# A minibinder against adenylyl-sulfate kinase

Our target is adenylyl-sulfate kinase from Eubacteriales.

Target sequence: MKGTLYWITGLSGAGKTTSGKLLYEHLKRRKDNVVLMDGDTLRVIRDSQDYSLEGRKRLTYLDSLLFKELTDQGIDVVACVISMFDDCRQWNKQNIENYKEIYLHVPIEELIRRDQKKLYSRAIKKEIRNVMGIDLEFEAPKCADIVIENYGENNPYETLKIIIKELNL

Starting binder: MTEKEYKKMLEKAKKMLKKAKTPEDYEKARREAVKIFKLALFYEAKNGIKFSPELFLEVLEFIKEAIQKQRRYLKRQN

Here is the predicted structure of the unmutated complex.
Amino acid sequence: MKGTLYWITGLSGAGKTTSGKLLYEHLKRRKDNVVLMDGDTLRVIRDSQDYSLEGRKRLTYLDSLLFKELTDQGIDVVACVISMFDDCRQWNKQNIENYKEIYLHVPIEELIRRDQKKLYSRAIKKEIRNVMGIDLEFEAPKCADIVIENYGENNPYETLKIIIKELNL
Amino acid sequence: MTEKEYKKMLEKAKKMLKKAKTPEDYEKARREAVKIFKLALFYEAKNGIKFSPELFLEVLEFIKEAIQKQRRYLKRQN
Repeated sequence: MKGTLYWITGLSGAGKTTSGKLLYEHLKRRKDNVVLMDGDTLRVIRDSQDYSLEGRKRLTYLDSLLFKELTDQGIDVVACVISMFDDCRQWNKQNIENYKEIYLHVPIEELIRRDQKKLYSRAIKKEIRNVMGIDLEFEAPKCADIVIENYGENNPYETLKIIIKELNL
Repeated sequence: MTEKEYKKMLEKAKKMLKKAKTPEDYEKARREAVKIFKLALFYEAKNGIKFSPELFLEVLEFIKEAIQKQRRYLKRQN
């Protein structure tokens, strides 16, 4: 039986890793064949520093190929993916049998206020480049299975409750 | 390569991680695990050879462990 890909996407700082870890822990208590593919793990597997738009798109397709092979072998995958491209998500829907798309939406102004690891302030000062939402465009999901406004009074445990409820987990 | 041979390679990487003393040692252990993962997942499967989910889970869990240990090592150096 094929596993499920839980594709958690959103801009940097949107809470993908926190929510992904909580979802992973929930699933792991119920079955052994579950992996968390967070940004750190994906960066190590990719072994690439090409954060340009073309690089991000190519690497996202490689992630999708990885996730397809894992889920085809019965492994559930919780993936935290920054890069937001319509054709990559469409490929997932067409090629991964059990695909659940979760969009953690945070307005760019709130992400700038959070400024985790000073990512956005450094990008605005042009000390770094290729930051999605600042100097790289992105294609926000239009047809995600779940959209969560992950700011204001919302917290990670409420985000998890929504995911569990909507996906009957 | 056989699944048994890949498991032996993983055990070698685990020993490298346990004996790691420098940032380069941690990097070598991680690279070996990633090599096992990519070879087993993409190159061997592409040639019609299938491996158990257990092999992939073990390698992925080791990669995560190696990342965590490298972070702890770097924190101690700071």

The structures here are computer models, so every effect on binding is a prediction rather than a measurement.

## Binder helices 2 and 3

We begin with L57Y and K64S, both in binder helix 3. The starting design, our first parent, has no reliable placement on the target, so we cannot say what either old residue touches. Computed binding goes down. The mutant's placement is also uncertain, leaving no contacts to explain why.

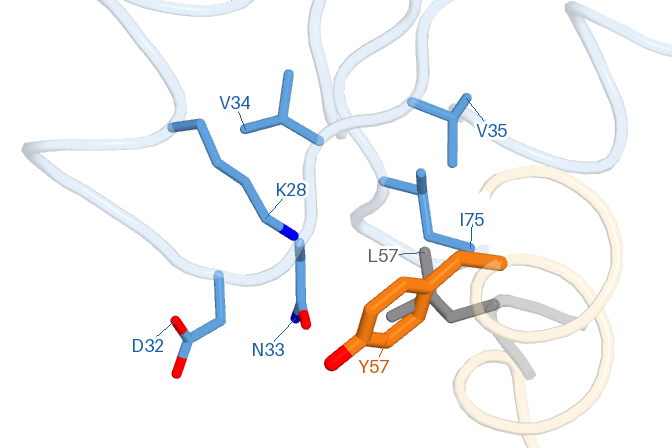
L57Y near target K28, D32 through V35 and I75, with the old side chain gray, the new one orange and target residues blue. Dashes in these pictures mark polar contacts in a single prediction; some don't hold up in repeat predictions, and the text doesn't count them.

Round 2 pairs A45K in helix 2 with L57Q, again with no known contacts to start from. The pair underperforms in silico. The model still cannot place the binder with confidence, and we cannot separate the two mutations.

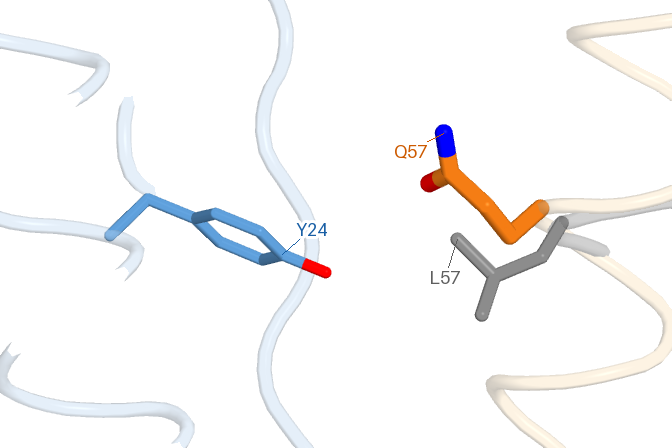
L57Q near target Y24, with the old binder superimposed on the new pose.

Round 3 takes the same unplaced parent and makes R30I in helix 2 and K64N. Predicted affinity rises sharply, and this becomes the parent. Now we have contacts to read. Binder N64 hydrogen-bonds to the target's L36 backbone and to T41, while binder I30 grazes target V44. Replacing two long, positive side chains may let the helices settle, though neither mutation can claim the credit alone.

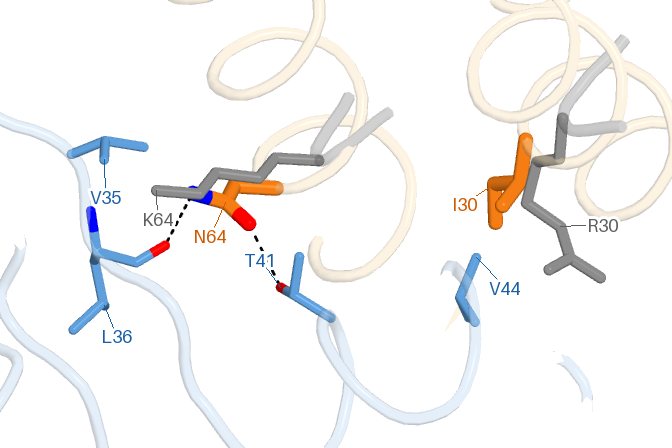
K64N and R30I with target V35, L36, T41 and V44.

Round 4 makes a single mutation, L57V. The leucine only brushes target K28 and the stretch from D32 to V35. Computed binding goes up a long way, and we carry the valine forward. It nestles against target N33, V35 and I75. Meanwhile, binder E54 and E61 gain hydrogen bonds to target N33 and Y24, and binder F37 reaches target L70. The shorter side chain probably lets the whole helix seat better.

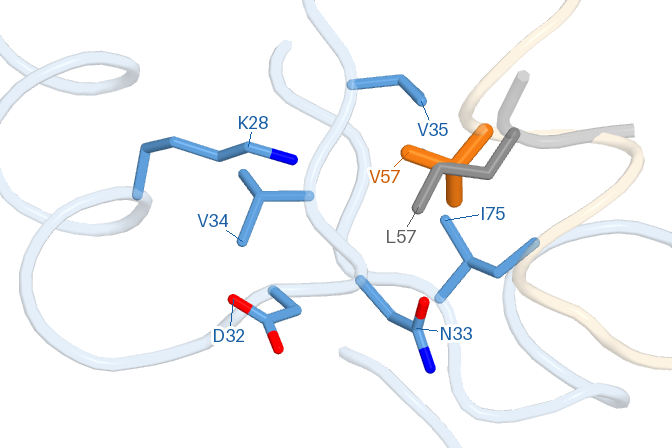
L57V with target K28, D32 through V35 and I75.

## Around target Q73 and D40

Round 5 combines F56Y and R71Q in helix 3. The phenylalanine rests on target Q73. The arginine forms a salt bridge with target D40, but also sits near the positive R43 and K117 there. Predicted affinity holds steady, and the parent stays. Tyrosine keeps the Q73 contact, and glutamine hydrogen-bonds to D40. Losing an attraction along with nearby repulsions may be an even trade.

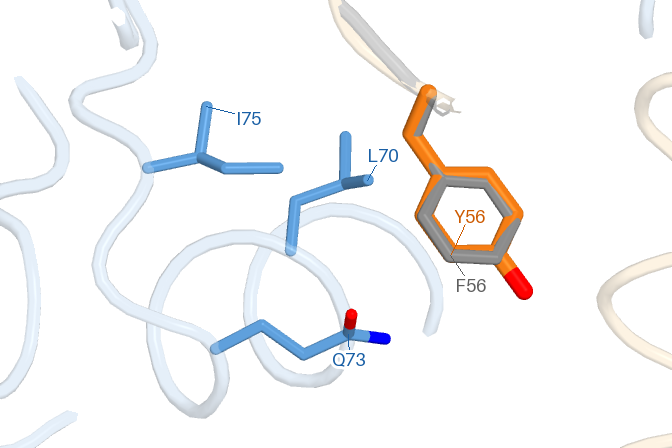
F56Y with target L70, Q73 and I75.

In round 6 we have F56W and E61D. Binder F56 lies against target Q73, while E61 hydrogen-bonds to target Y24 and pairs with K28. Computed binding is about the same. The shorter aspartate keeps both partners. Tryptophan shifts onto target L70, which binder F37 no longer touches, so packing seems to be redistributed without a net gain.

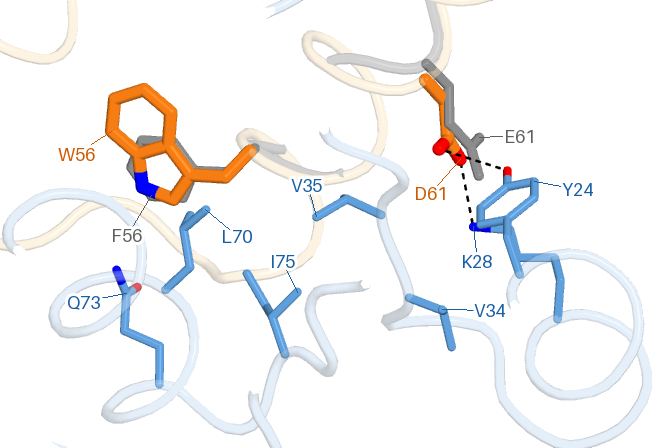
E61D and F56W with target Y24, K28, L70 and Q73.

Round 7 brings N47K in helix 2, where there is no lasting target contact, and P53A in helix 3, where proline touches target I75. The design matches its parent in silico. Lysine finds no steady partner either, and alanine still meets I75. Binder E54 loses its bond to target N33, apparently at little cost.

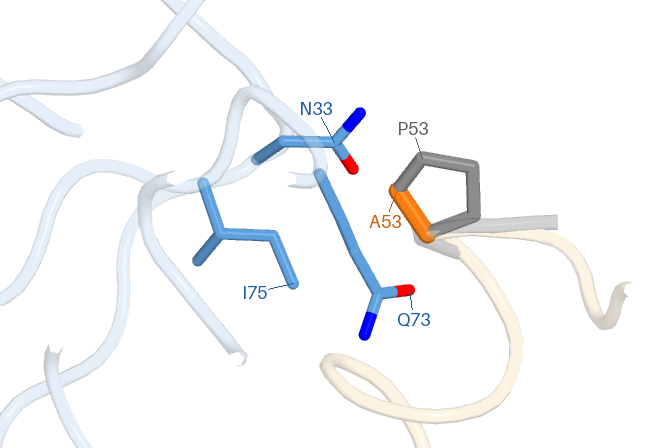
P53A with target N33, Q73 and I75.

Round 8 tests E44H in helix 2 and I67S in helix 3. The glutamate hydrogen-bonds to target Q73, and the isoleucine covers target D40, T41 and V44. Predicted affinity hardly moves. Histidine leans on Q73, while serine only skims D40 and V44. Binder I30 now packs against V44, which may make up for the smaller side chain.

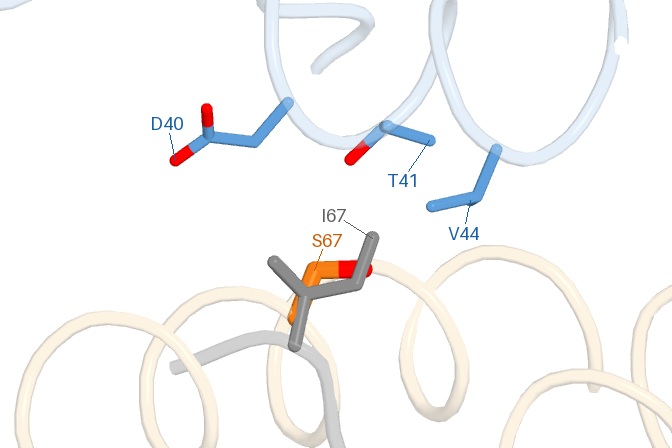
I67S with target D40, T41 and V44.

Round 9 makes I67V alone, trimming the residue that lies over target D40, T41 and V44. Computed binding stays level. Valine keeps D40 and V44 but lets go of T41, while binder I30 and V34 pick up packing on target V44 and I45, respectively. Again, other residues seem to compensate.

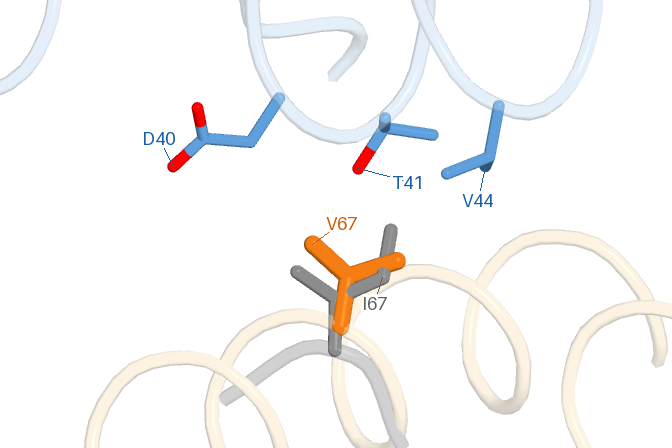
I67V with target D40, T41 and V44.

Round 10 joins E44Q, at the hydrogen bond to target Q73, with P53M, at the contact with target I75. Predicted affinity is essentially unchanged, so we keep the parent. Glutamine preserves the bond. Methionine spreads across target N33, Q73, G74 and I75, but binder E54 loses its bond to N33. Notice that touching more residues need not improve the prediction.

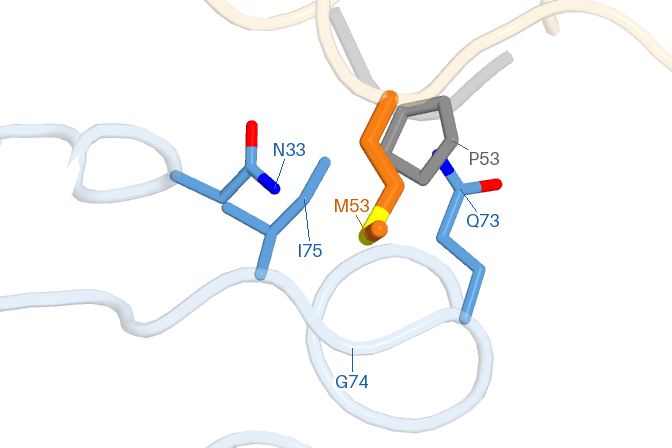
P53M with target N33, Q73, G74 and I75.

## Helix 3 along the target strand

Round 11 is L60Y. This leucine sits on a hydrophobic patch formed by target V35 and M37 in the strand and L70 in a helix. The mutation is predicted to impair binding severely. Tyrosine keeps V35 but trades M37 and L70 for L36 and T41, hydrogen-bonding to the L36 backbone. Binder V57, E61 and I67 also lose contacts. The likely problem is a ring too bulky for the site, whose new hydrogen bond cannot repay the disturbed packing.

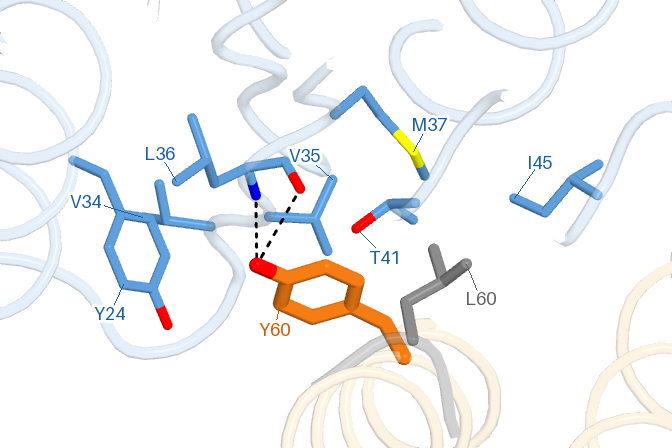
L60Y with target V35, L36, M37 and T41.

Round 12 makes V57P and E61D. The valine packs against target N33, V35 and I75, and the glutamate engages target Y24 and K28. Computed binding goes down steeply. Both replacements keep those partners, yet binder E44, P53 and E54 lose theirs, even as L41 and F42 gain packing. Since E61D was tolerated in round 6, we suspect the proline, which lacks the backbone hydrogen a helix needs and may distort this one.

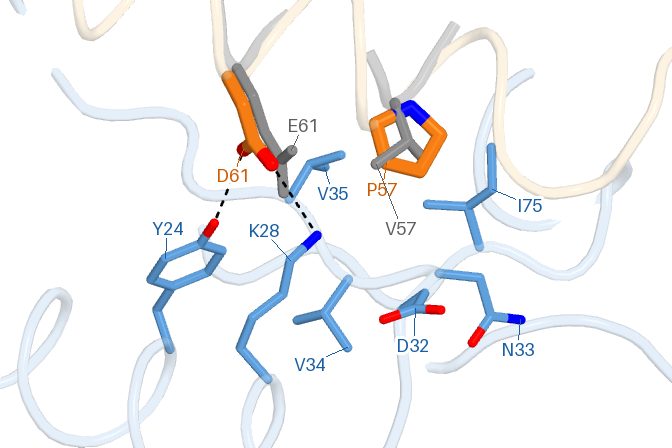
V57P and E61D with target Y24, K28, N33, V35 and I75.

Round 13 revisits F56Y, beside target Q73, and adds I67M, over target D40, T41 and V44. In silico, the design performs much like its parent. Both new side chains keep the same partners, suggesting that these positions accept similar chemistry in a different shape.

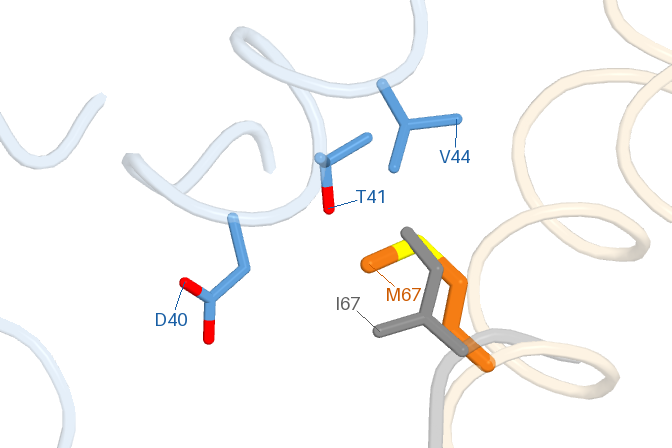
I67M with target D40, T41 and V44.

Round 14 combines L60Y with E61N, changing the leucine on target V35, M37 and L70 and the glutamate bound to target Y24 and K28. Predicted affinity falls sharply. Tyrosine again moves toward target L36 and T41, and the neutral asparagine loses the salt bridge and scarcely reaches Y24. L60Y alone already caused a large drop, so we cannot tell what E61N adds.

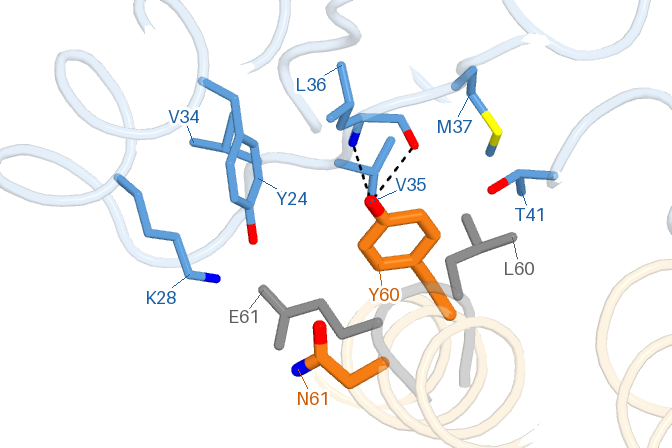
L60Y and E61N with target Y24, K28, V35, L36, M37 and T41.

## The target helix bearing E69 and Q73

Round 15 makes E44Q and A45I in binder helix 2. The glutamate hydrogen-bonds to target Q73, and the alanine has no consistent contact. The pair is predicted to improve binding and becomes the parent. Binder Q44 now bonds to both target E69 and Q73, and binder I45 and L41 pack against E69. A neutral amide plausibly suits this acidic neighbor, while isoleucine supplies reach. E44Q brought no gain in round 10, which hints that A45I matters, though it is never tested alone.

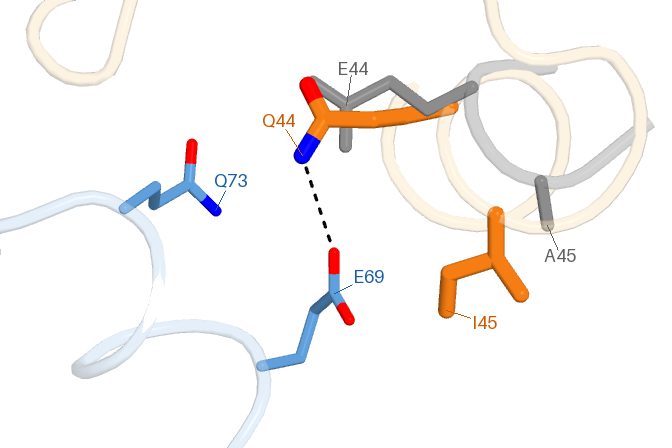
E44Q and A45I with target E69 and Q73.

Round 16 tries L41Y and N64D. The leucine rests on target E69, and the asparagine bonds to the target's L36 backbone and T41. Computed binding shows no real change, and the parent stays. Tyrosine adds target L66, and binder F51 gains a backbone hydrogen bond to target Q73. Aspartate loses both bonds and sits near the target's negative D38. Gains and losses may cancel here.

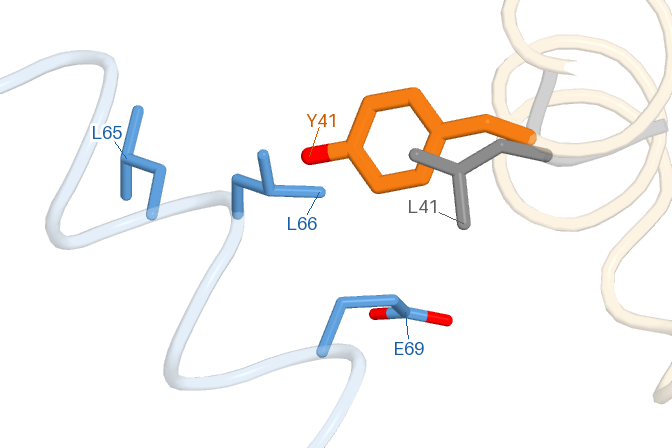
L41Y with target L65, L66 and E69.

Round 17 pairs P53L with F56Q. In this parent, the proline touches target Q73 and I75, and the phenylalanine lies on Q73. The design underperforms in silico by a wide margin. Leucine adds target N33, and glutamine bonds to Q73 and touches I75, but binder F37, Q44 and E54 lose their links to target L70, E69 and N33, respectively. Position 53 has tolerated alanine and methionine, and position 56 other aromatics, so losing the ring is the likelier cause, although the pairing leaves that open.

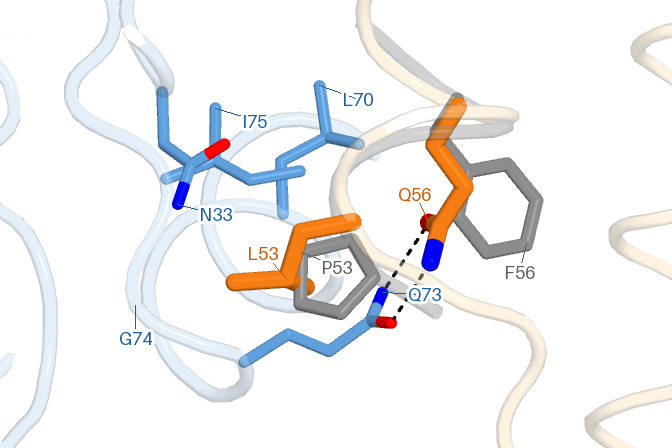
P53L and F56Q with target N33, L70, Q73, G74 and I75.

## What the target asks of a binder

The best design comes from round 15 and carries R30I, E44Q, A45I, L57V and K64N. Its predicted binding is far stronger than the start's, and its interface is modeled with confidence.

Final binder: MTEKEYKKMLEKAKKMLKKAKTPEDYEKAIREAVKIFKLALFYQIKNGIKFSPELFVEVLEFINEAIQKQRRYLKRQN

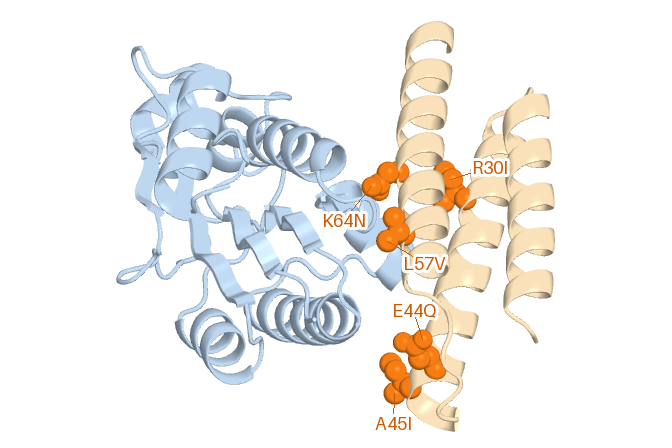
The final complex, with the target pale blue, the binder pale orange and side chains that differ from the start as orange spheres.

The predictions favor compact hydrophobic side chains on binder helix 3: valine at 57 against target N33, V35 and I75, and leucine at 60 against target V35, M37 and L70. Beside them, an aromatic at 56 appears to suit target Q73, and an acid at 61 pairs with target Y24 and K28. Asparagine at 64, which arrived with isoleucine at 30, bonds to target L36 and T41, though round 16 suggests those bonds can be traded.

On helix 2, the favored design sets F37 against target I45, L66 and L70, with a neutral amide at 44 and hydrophobic side chains at 41 and 45 around target E69. Binder positions 47, 53, 67 and 71 look more forgiving.

The predictions argue most clearly against tyrosine at 60 and, less directly, against proline at 57 or giving up the ring at 56. Above all, they disfavor a new contact that comes at the expense of its neighbors' fit.